A leucine at the very end of the target's chain marks this site, together with an edge of strand and a helix bearing a phenylalanine. The target is a DUF493 family protein from a Bdellovibrionales bacterium, possibly one domain of it, and the binder is a nanobody, numbered sequentially along its chain. Every structure and effect on binding here is a computed estimate, and none has been measured.

Target: MTKSRYTGDHSKFKSVLEAEYTWPADYMFKFIVPKDSVPKVEAMFPHHPISFRNSRNGNYISATITIRADSADLIIAIYEKASHIKGLIAL

Starting nanobody: QVQLQESGGGLVQAGGSLRLSCAASGNTFIPYSMGWYRQAPGKEREFVAAISLFDITNYADSVKGRFTISRDNAKNTVYLQMNSLKPEDTAVYYCASLRNGYWGQGTQVTVSS

Co-folded model of the target and the binder:
Amino acid sequence: MTKSRYTGDHSKFKSVLEAEYTWPADYMFKFIVPKDSVPKVEAMFPHHPISFRNSRNGNYISATITIRADSADLIIAIYEKASHIKGLIAL
Amino acid sequence: QVQLQESGGGLVQAGGSLRLSCAASGNTFIPYSMGWYRQAPGKEREFVAAISLFDITNYADSVKGRFTISRDNAKNTVYLQMNSLKPEDTAVYYCASLRNGYWGQGTQVTVSS
């Protein structure tokens, strides 16, 4: 049976972030979301500009957000919150 | 800069299998999203499969159950295992770095009946 969604341990991802970044650092999030989920993405980033791009399929939108992150844990927490948005794909 | 190199394409009989590889160089992709797309003659490029952050996989309906995307982050390589191949799977297959928008040159897959 294929595992649904994501069931992984964040420690490997955290180790990668710690190796590639010195905090604080600018970190780019890029999401693909259904158009109906745009307000949920906006609610996650109320104080950061979000760059939206229409996909060739008009039902999905690319959202790009860069934040100044103080830690890997902040980045992971944001991905955790994003994972609850139906149809969202984190790039 | 990221460079993507596909390999593993070729000629195969219907019902057969192929494994495509996509080696990435340059910036690390661990654990970022990678995908496979394909383009048949006279058709638009279409989505095949993606492996996203935290190893979440997605497939086009036409390949579900037959194709499996995976990756080896230590080798910075993404794979597409293609089983039960059909003539309609004939296409040039492209690897893509979805986060950065980079594409490989493509590898031809031809499935004979």

At the outset, the binder's CDR1 and CDR2 loops meet the helix around target Phe13, while CDR3 reaches target Met28, Lys30 and the terminal Leu91. Each mutant is made from the best design so far, the baseline.

## Mutant 1

The mutations are proline 31 to isoleucine and leucine 53 to proline. Both original residues touch target Phe13, and Leu53 also meets target Tyr79 and Ala90. When the pair is introduced, the predicted complex is weaker. No reliable pose emerges, so the contacts cannot explain why.

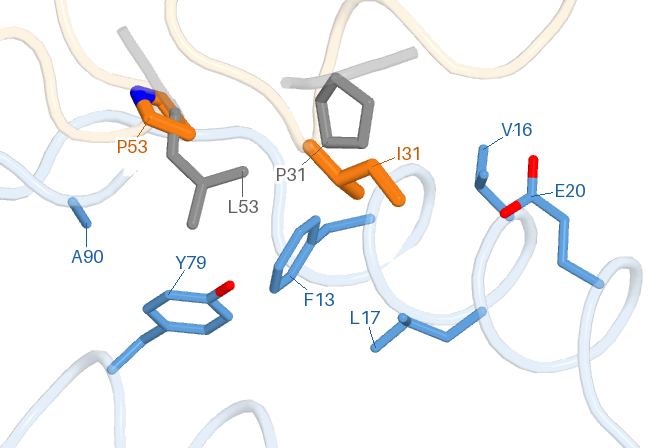
Proline 31 to isoleucine and leucine 53 to proline near target Phe13 and Tyr79, with old side chains gray, new ones orange and the target blue. The close-ups each come from a single predicted structure, whose polar contacts are dashed; the text goes by what most predictions agree on, which may be fewer bonds.

## Mutant 2

Next come tyrosine 32 to phenylalanine and arginine 99 to phenylalanine. Tyr32 packs against and hydrogen-bonds to target Tyr27, while Arg99 bonds to the backbone of target Met28 and Leu91. Compared with the baseline, this binder shows a large predicted loss of affinity. Its placement is uncertain, but neither new side chain can make those bonds.

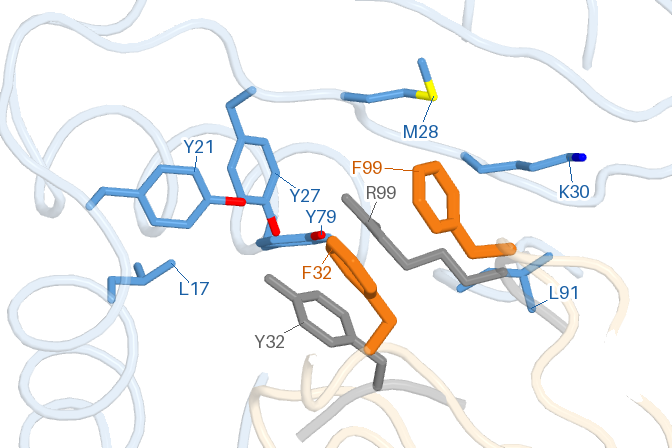
Tyrosine 32 and arginine 99 to phenylalanine, with target Tyr27, Met28 and Leu91.

## Mutant 3

Consider tyrosine 32 to phenylalanine with phenylalanine 54 to serine. Tyr32 faces target Tyr27, and Phe54 sits among target Tyr6, His10, Phe13 and Tyr79. Predicted affinity is lowered. There is no dependable pose, and either the lost hydroxyl or the lost ring could be responsible.

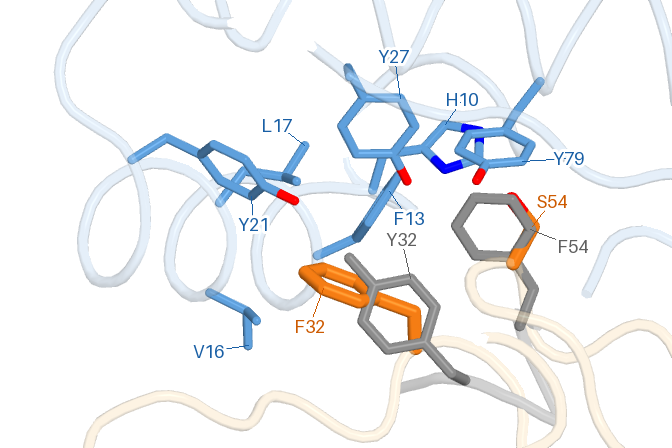
Tyrosine 32 to phenylalanine and phenylalanine 54 to serine, with target His10, Phe13 and Tyr27.

## Mutant 4

In CDR1, phenylalanine 29 to leucine joins proline 31 to isoleucine. Phe29 has no steady partner, and Pro31 touches target Phe13. With these mutations the modelled complex is tighter, and this becomes the baseline. Leu29 reaches target Glu20, Ile31 spreads over target Lys12, Phe13 and Val16, and binder Tyr32 adds target Phe13 and Leu91. The pair probably covers the helix better.

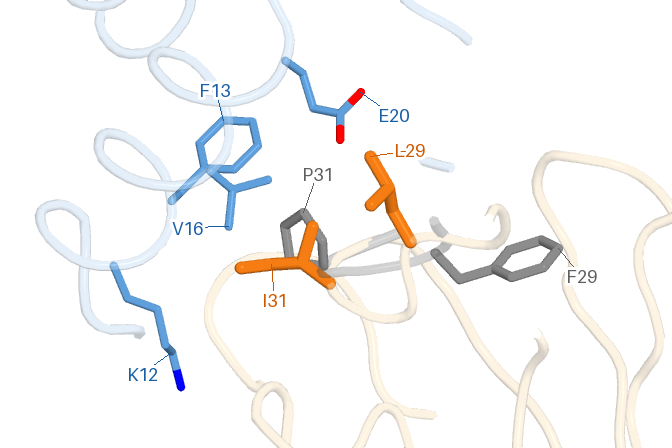
Phenylalanine 29 to leucine and proline 31 to isoleucine, with target Phe13, Val16 and Glu20.

## Mutant 5

Phenylalanine 54 to methionine replaces the ring in the target's aromatic cluster, and arginine 99 to tryptophan replaces the partner of target Met28 and Leu91. This binder shows a steep loss of predicted affinity. It cannot be placed with confidence, and the two effects cannot be separated.

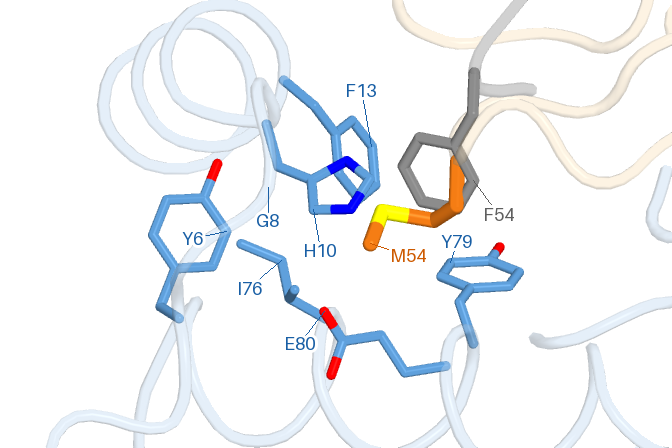
Phenylalanine 54 to methionine, with target Tyr6, His10, Phe13 and Tyr79.

## Mutant 6

Take isoleucine 31 to tryptophan with leucine 53 to isoleucine. Both existing residues touch target Phe13, with Ile31 also on target Lys12 and Val16 and Leu53 on target Tyr79. Expected affinity is lowered. Ile53 keeps those partners, but Trp31 moves toward target Leu17, Glu20 and Tyr21, and binder Tyr32 loses its bond to target Tyr27. The bulky indole may displace CDR1.

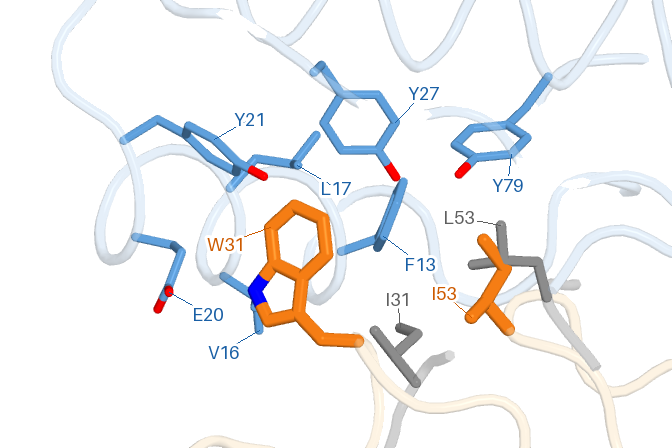
Isoleucine 31 to tryptophan and leucine 53 to isoleucine near target Phe13 and Tyr21, the old binder laid onto the new pose.

## Mutant 7

Arginine 99 to leucine alone changes the CDR3 residue that both packs against and bonds to target Met28 and Leu91. The predicted complex is much weaker. No convincing pose remains, suggesting that hydrophobic bulk cannot replace a guanidinium group donating hydrogen bonds to backbone oxygens.

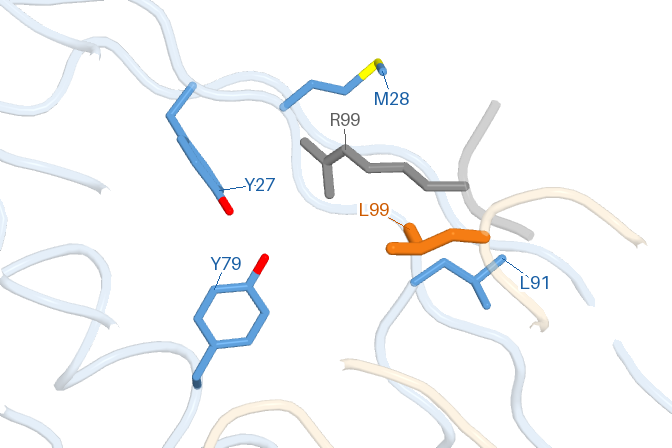
Arginine 99 to leucine, with target Met28 and Leu91.

## Mutant 8

Phenylalanine 54 to tyrosine adds a hydroxyl to the ring lying among target Tyr6, His10, Phe13 and Tyr79. The binder shows essentially no change in predicted affinity, and the baseline stays. Tyr54 keeps only target His10, and binder Asp55 comes near the like-charged target Asp9. The contacts do not explain why this costs so little.

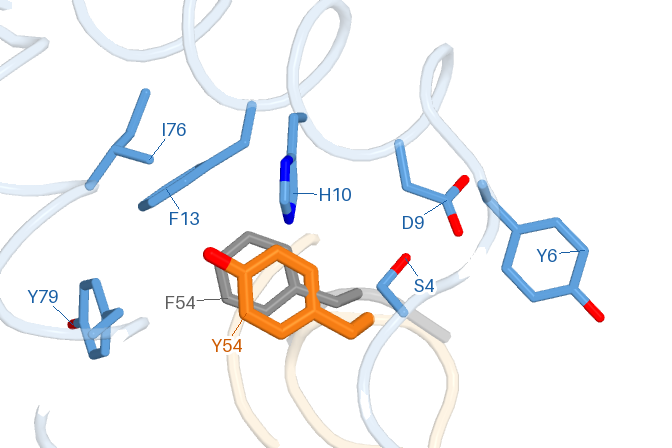
Phenylalanine 54 to tyrosine, with target Tyr6, His10, Phe13 and Tyr79.

## Mutant 9

Consider serine 33 to alanine, at a CDR1 position resting on target Leu91. Predicted affinity is raised, and the mutation is carried forward. Ala33 keeps that contact, while binder Leu53 gains packing and a backbone-to-backbone hydrogen bond with target Ala90. A plain methyl group probably lets the target's hydrophobic tail settle more snugly.

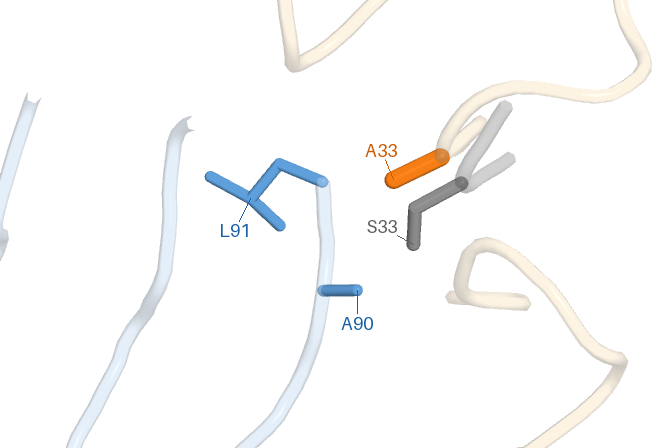
Serine 33 to alanine, with target Ala90 and Leu91.

## Mutant 10

Tyrosine 32 to phenylalanine now accompanies alanine 33 to serine. Both existing residues touch target Leu91, and Tyr32 also meets target Phe13 and bonds to target Tyr27. The computed complex is weaker. Phe32 packs against target Tyr27 and Leu91 without the hydrogen bond, and the backbone bond to target Ala90 disappears. Restoring serine may alone account for the decline.

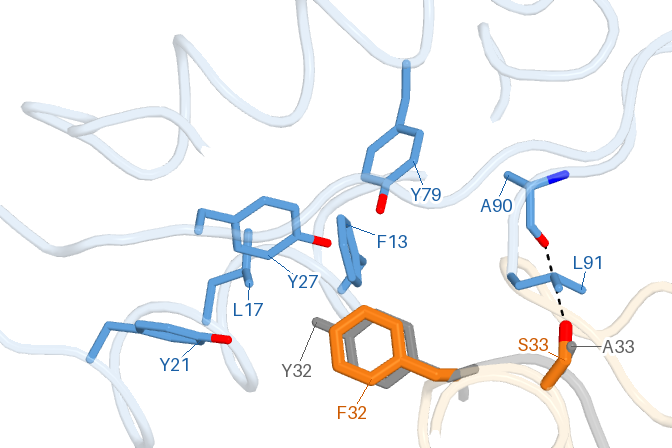
Tyrosine 32 to phenylalanine and alanine 33 to serine, with target Tyr27, Ala90 and Leu91.

## Mutant 11

In CDR2, serine 52 to tryptophan joins leucine 53 to proline. Ser52 only grazes target Ile89 and Ala90, while Leu53 engages target Phe13, Tyr79 and Ala90. This binder shows a predicted gain in affinity and becomes the baseline. Trp52 lies against target Ile89 and Leu91, Pro53 keeps only target Ala90, and framework Asn73 reaches target Val16. The indole may cover the tail while proline shapes the loop.

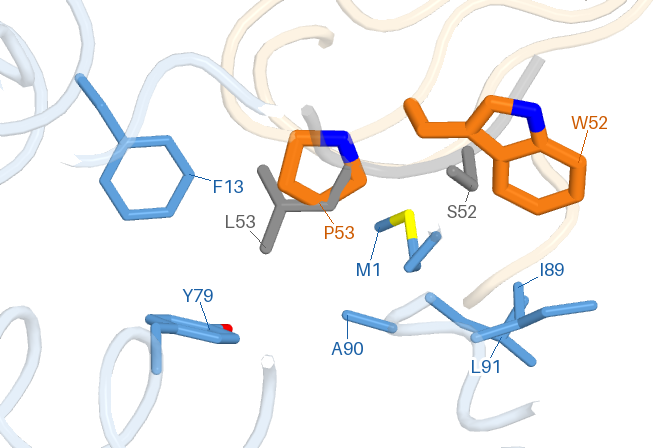
Serine 52 to tryptophan and leucine 53 to proline, with target Ile89, Ala90 and Leu91.

## Mutant 12

Take tyrosine 32 to phenylalanine with proline 53 to leucine. Tyr32 bridges target Phe13, Tyr27 and Leu91, and Pro53 rests on target Ala90. Predicted affinity is sharply lowered. The binder shifts: Phe32 keeps only target Phe13, Leu53 returns to target Phe13 and Tyr79, and Trp52 leaves target Leu91. The hydroxyl, the proline or both may hold the loops in register.

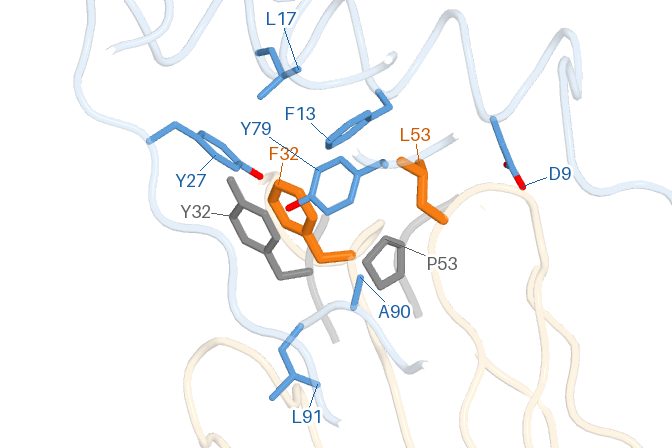
Tyrosine 32 to phenylalanine and proline 53 to leucine, with target Phe13, Tyr27 and Ala90.

## Mutant 13

Aspartate 55 to glycine changes a CDR2 residue that just brushes target Lys12. The modelled complex is far weaker. Gly55 makes a backbone hydrogen bond to target Asp9, and the contacts offer little explanation. Glycine may loosen the loop, or the aspartate's attraction to the lysine may matter.

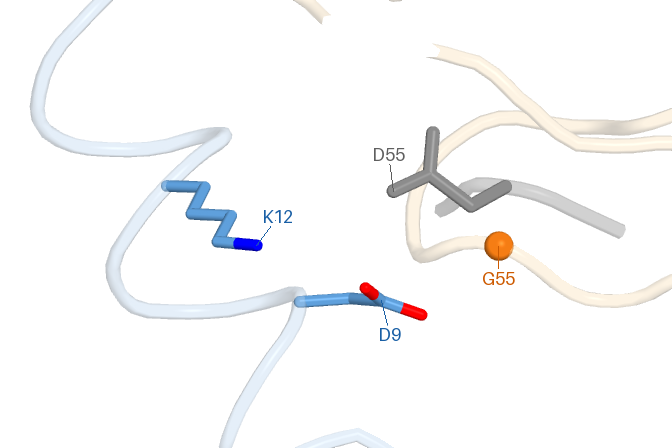
Aspartate 55 to glycine, with target Asp9 and Lys12.

## Mutant 14

Phenylalanine 54 to lysine comes with arginine 99 to serine. Phe54 contacts target His10, Phe13 and Tyr79, and Arg99 holds target Met28 and Leu91. The binder shows a large loss of expected affinity. It docks differently, with Lys54 at target Tyr27 and Met28 and Ser99 just grazing target Glu80. Presumably neither replacement can anchor the earlier arrangement.

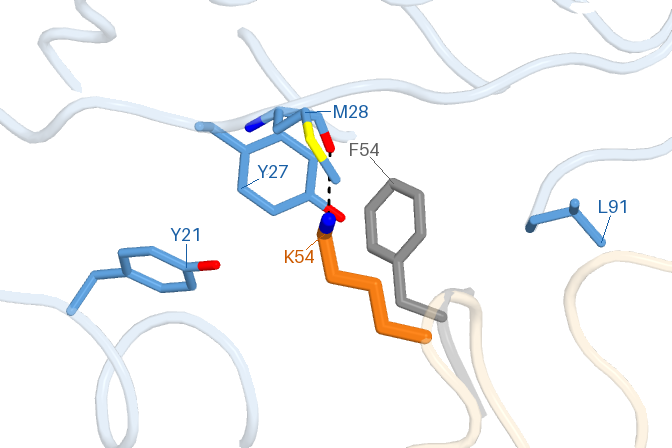
Phenylalanine 54 to lysine near target Tyr27 and Met28, the old binder laid onto the new pose.

## Mutant 15

Consider proline 53 to phenylalanine, beside target Ala90, with arginine 99 to glutamine, at target Met28 and Leu91. Predicted affinity is greatly lowered, and no trustworthy pose is found. Glutamine can donate hydrogen bonds but is shorter and uncharged, and the added ring may also interfere.

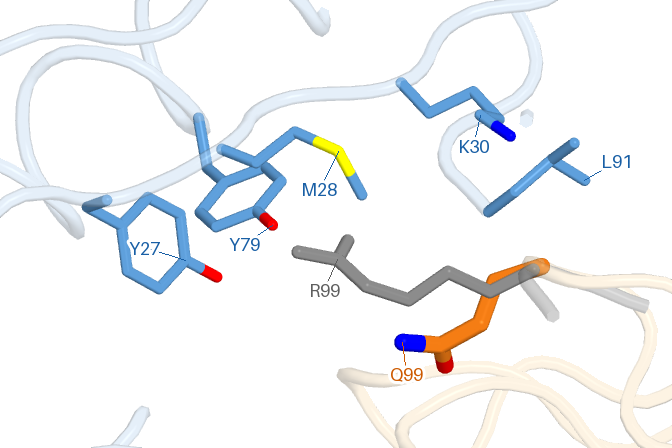
Arginine 99 to glutamine near target Met28 and Leu91, the mutant laid onto the earlier pose.

## Mutant 16

Arginine 99 to methionine keeps a long, flexible side chain at the position bonding to target Met28 and Leu91. The predicted complex is much weaker. The binder's position is again unresolved, and as with leucine, the missing charge and hydrogen-bond donors are the likely cause.

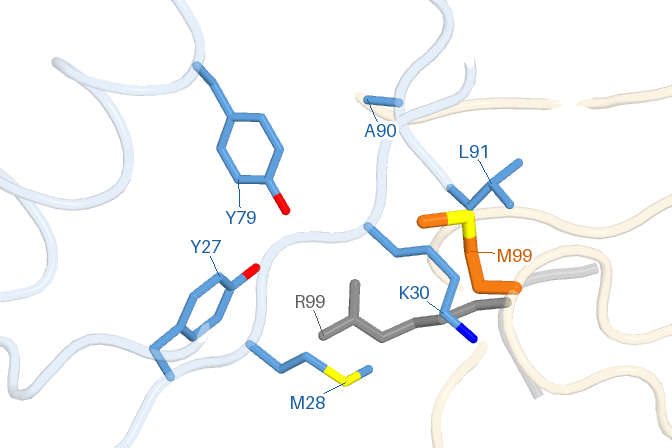
Arginine 99 to methionine near target Met28 and Leu91, the mutant laid onto the earlier pose.

## Mutant 17

Tyrosine 32 to methionine alone replaces the ring between target Phe13, Tyr27 and Leu91. The binder shows a major loss of predicted affinity. The pose slides, leaving Met32 on target Phe13 and Val16, while Ile31 loses those partners and Trp52 loses target Leu91. The rigid, hydrogen-bonded ring apparently positions its neighbours.

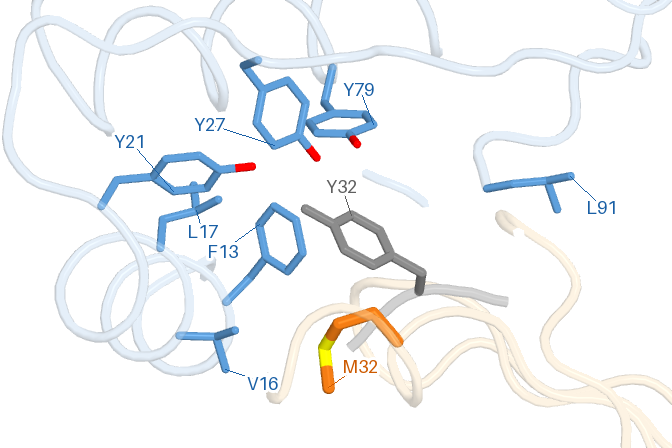
Tyrosine 32 to methionine, with target Phe13, Val16 and Tyr27.

## Mutant 18

Take isoleucine 31 to proline with tyrosine 32 to asparagine. Ile31 covers target Phe13 and Val16, and Tyr32 spans target Phe13, Tyr27 and Leu91. Computed affinity is lowered drastically. No pose is credible, but both replacements offer less hydrophobic surface, and asparagine is probably too short to reach target Tyr27.

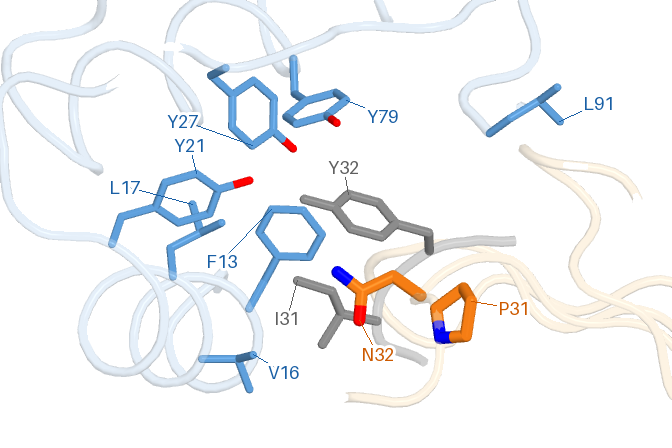
Isoleucine 31 to proline and tyrosine 32 to asparagine near target Phe13 and Tyr27, the mutant laid onto the earlier pose.

## What the target wants

The best design is mutant 11, carrying Leu29, Ile31, Ala33, Trp52 and Pro53. Its interface is modelled with confidence, and it is predicted to bind far better than the start.

Final nanobody: QVQLQESGGGLVQAGGSLRLSCAASGNTLIIYAMGWYRQAPGKEREFVAAIWPFDITNYADSVKGRFTISRDNAKNTVYLQMNSLKPEDTAVYYCASLRNGYWGQGTQVTVSS

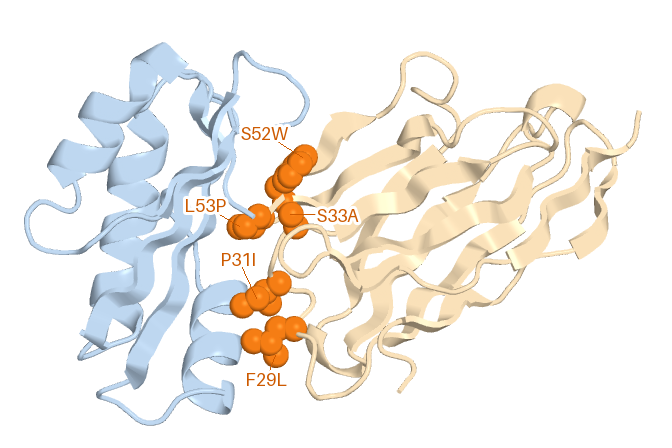
The final complex, target pale blue and binder pale orange, with side chains that differ from the start as orange spheres.

The predictions favor two anchors on the binder: Arg99, bonding to the backbone of target Met28 and Leu91, and Tyr32, packing between target Phe13 and Leu91 while bonding to target Tyr27. Every mutant that replaces either is predicted to bind more weakly, and single mutations isolate both.

Around them, the target's helix appears to suit medium aliphatic residues at binder positions 29 and 31 and an aromatic ring at 54. Its tail suits a small nonpolar residue at 33, with tryptophan at 52 and proline at 53. The gains from 29 with 31, and from 52 with 53, are established only as pairs. The predictions argue against purely hydrophobic substitutes for the anchors, against glycine at 55 and, less firmly, against tryptophan at 31 or polar, nonaromatic residues at 54.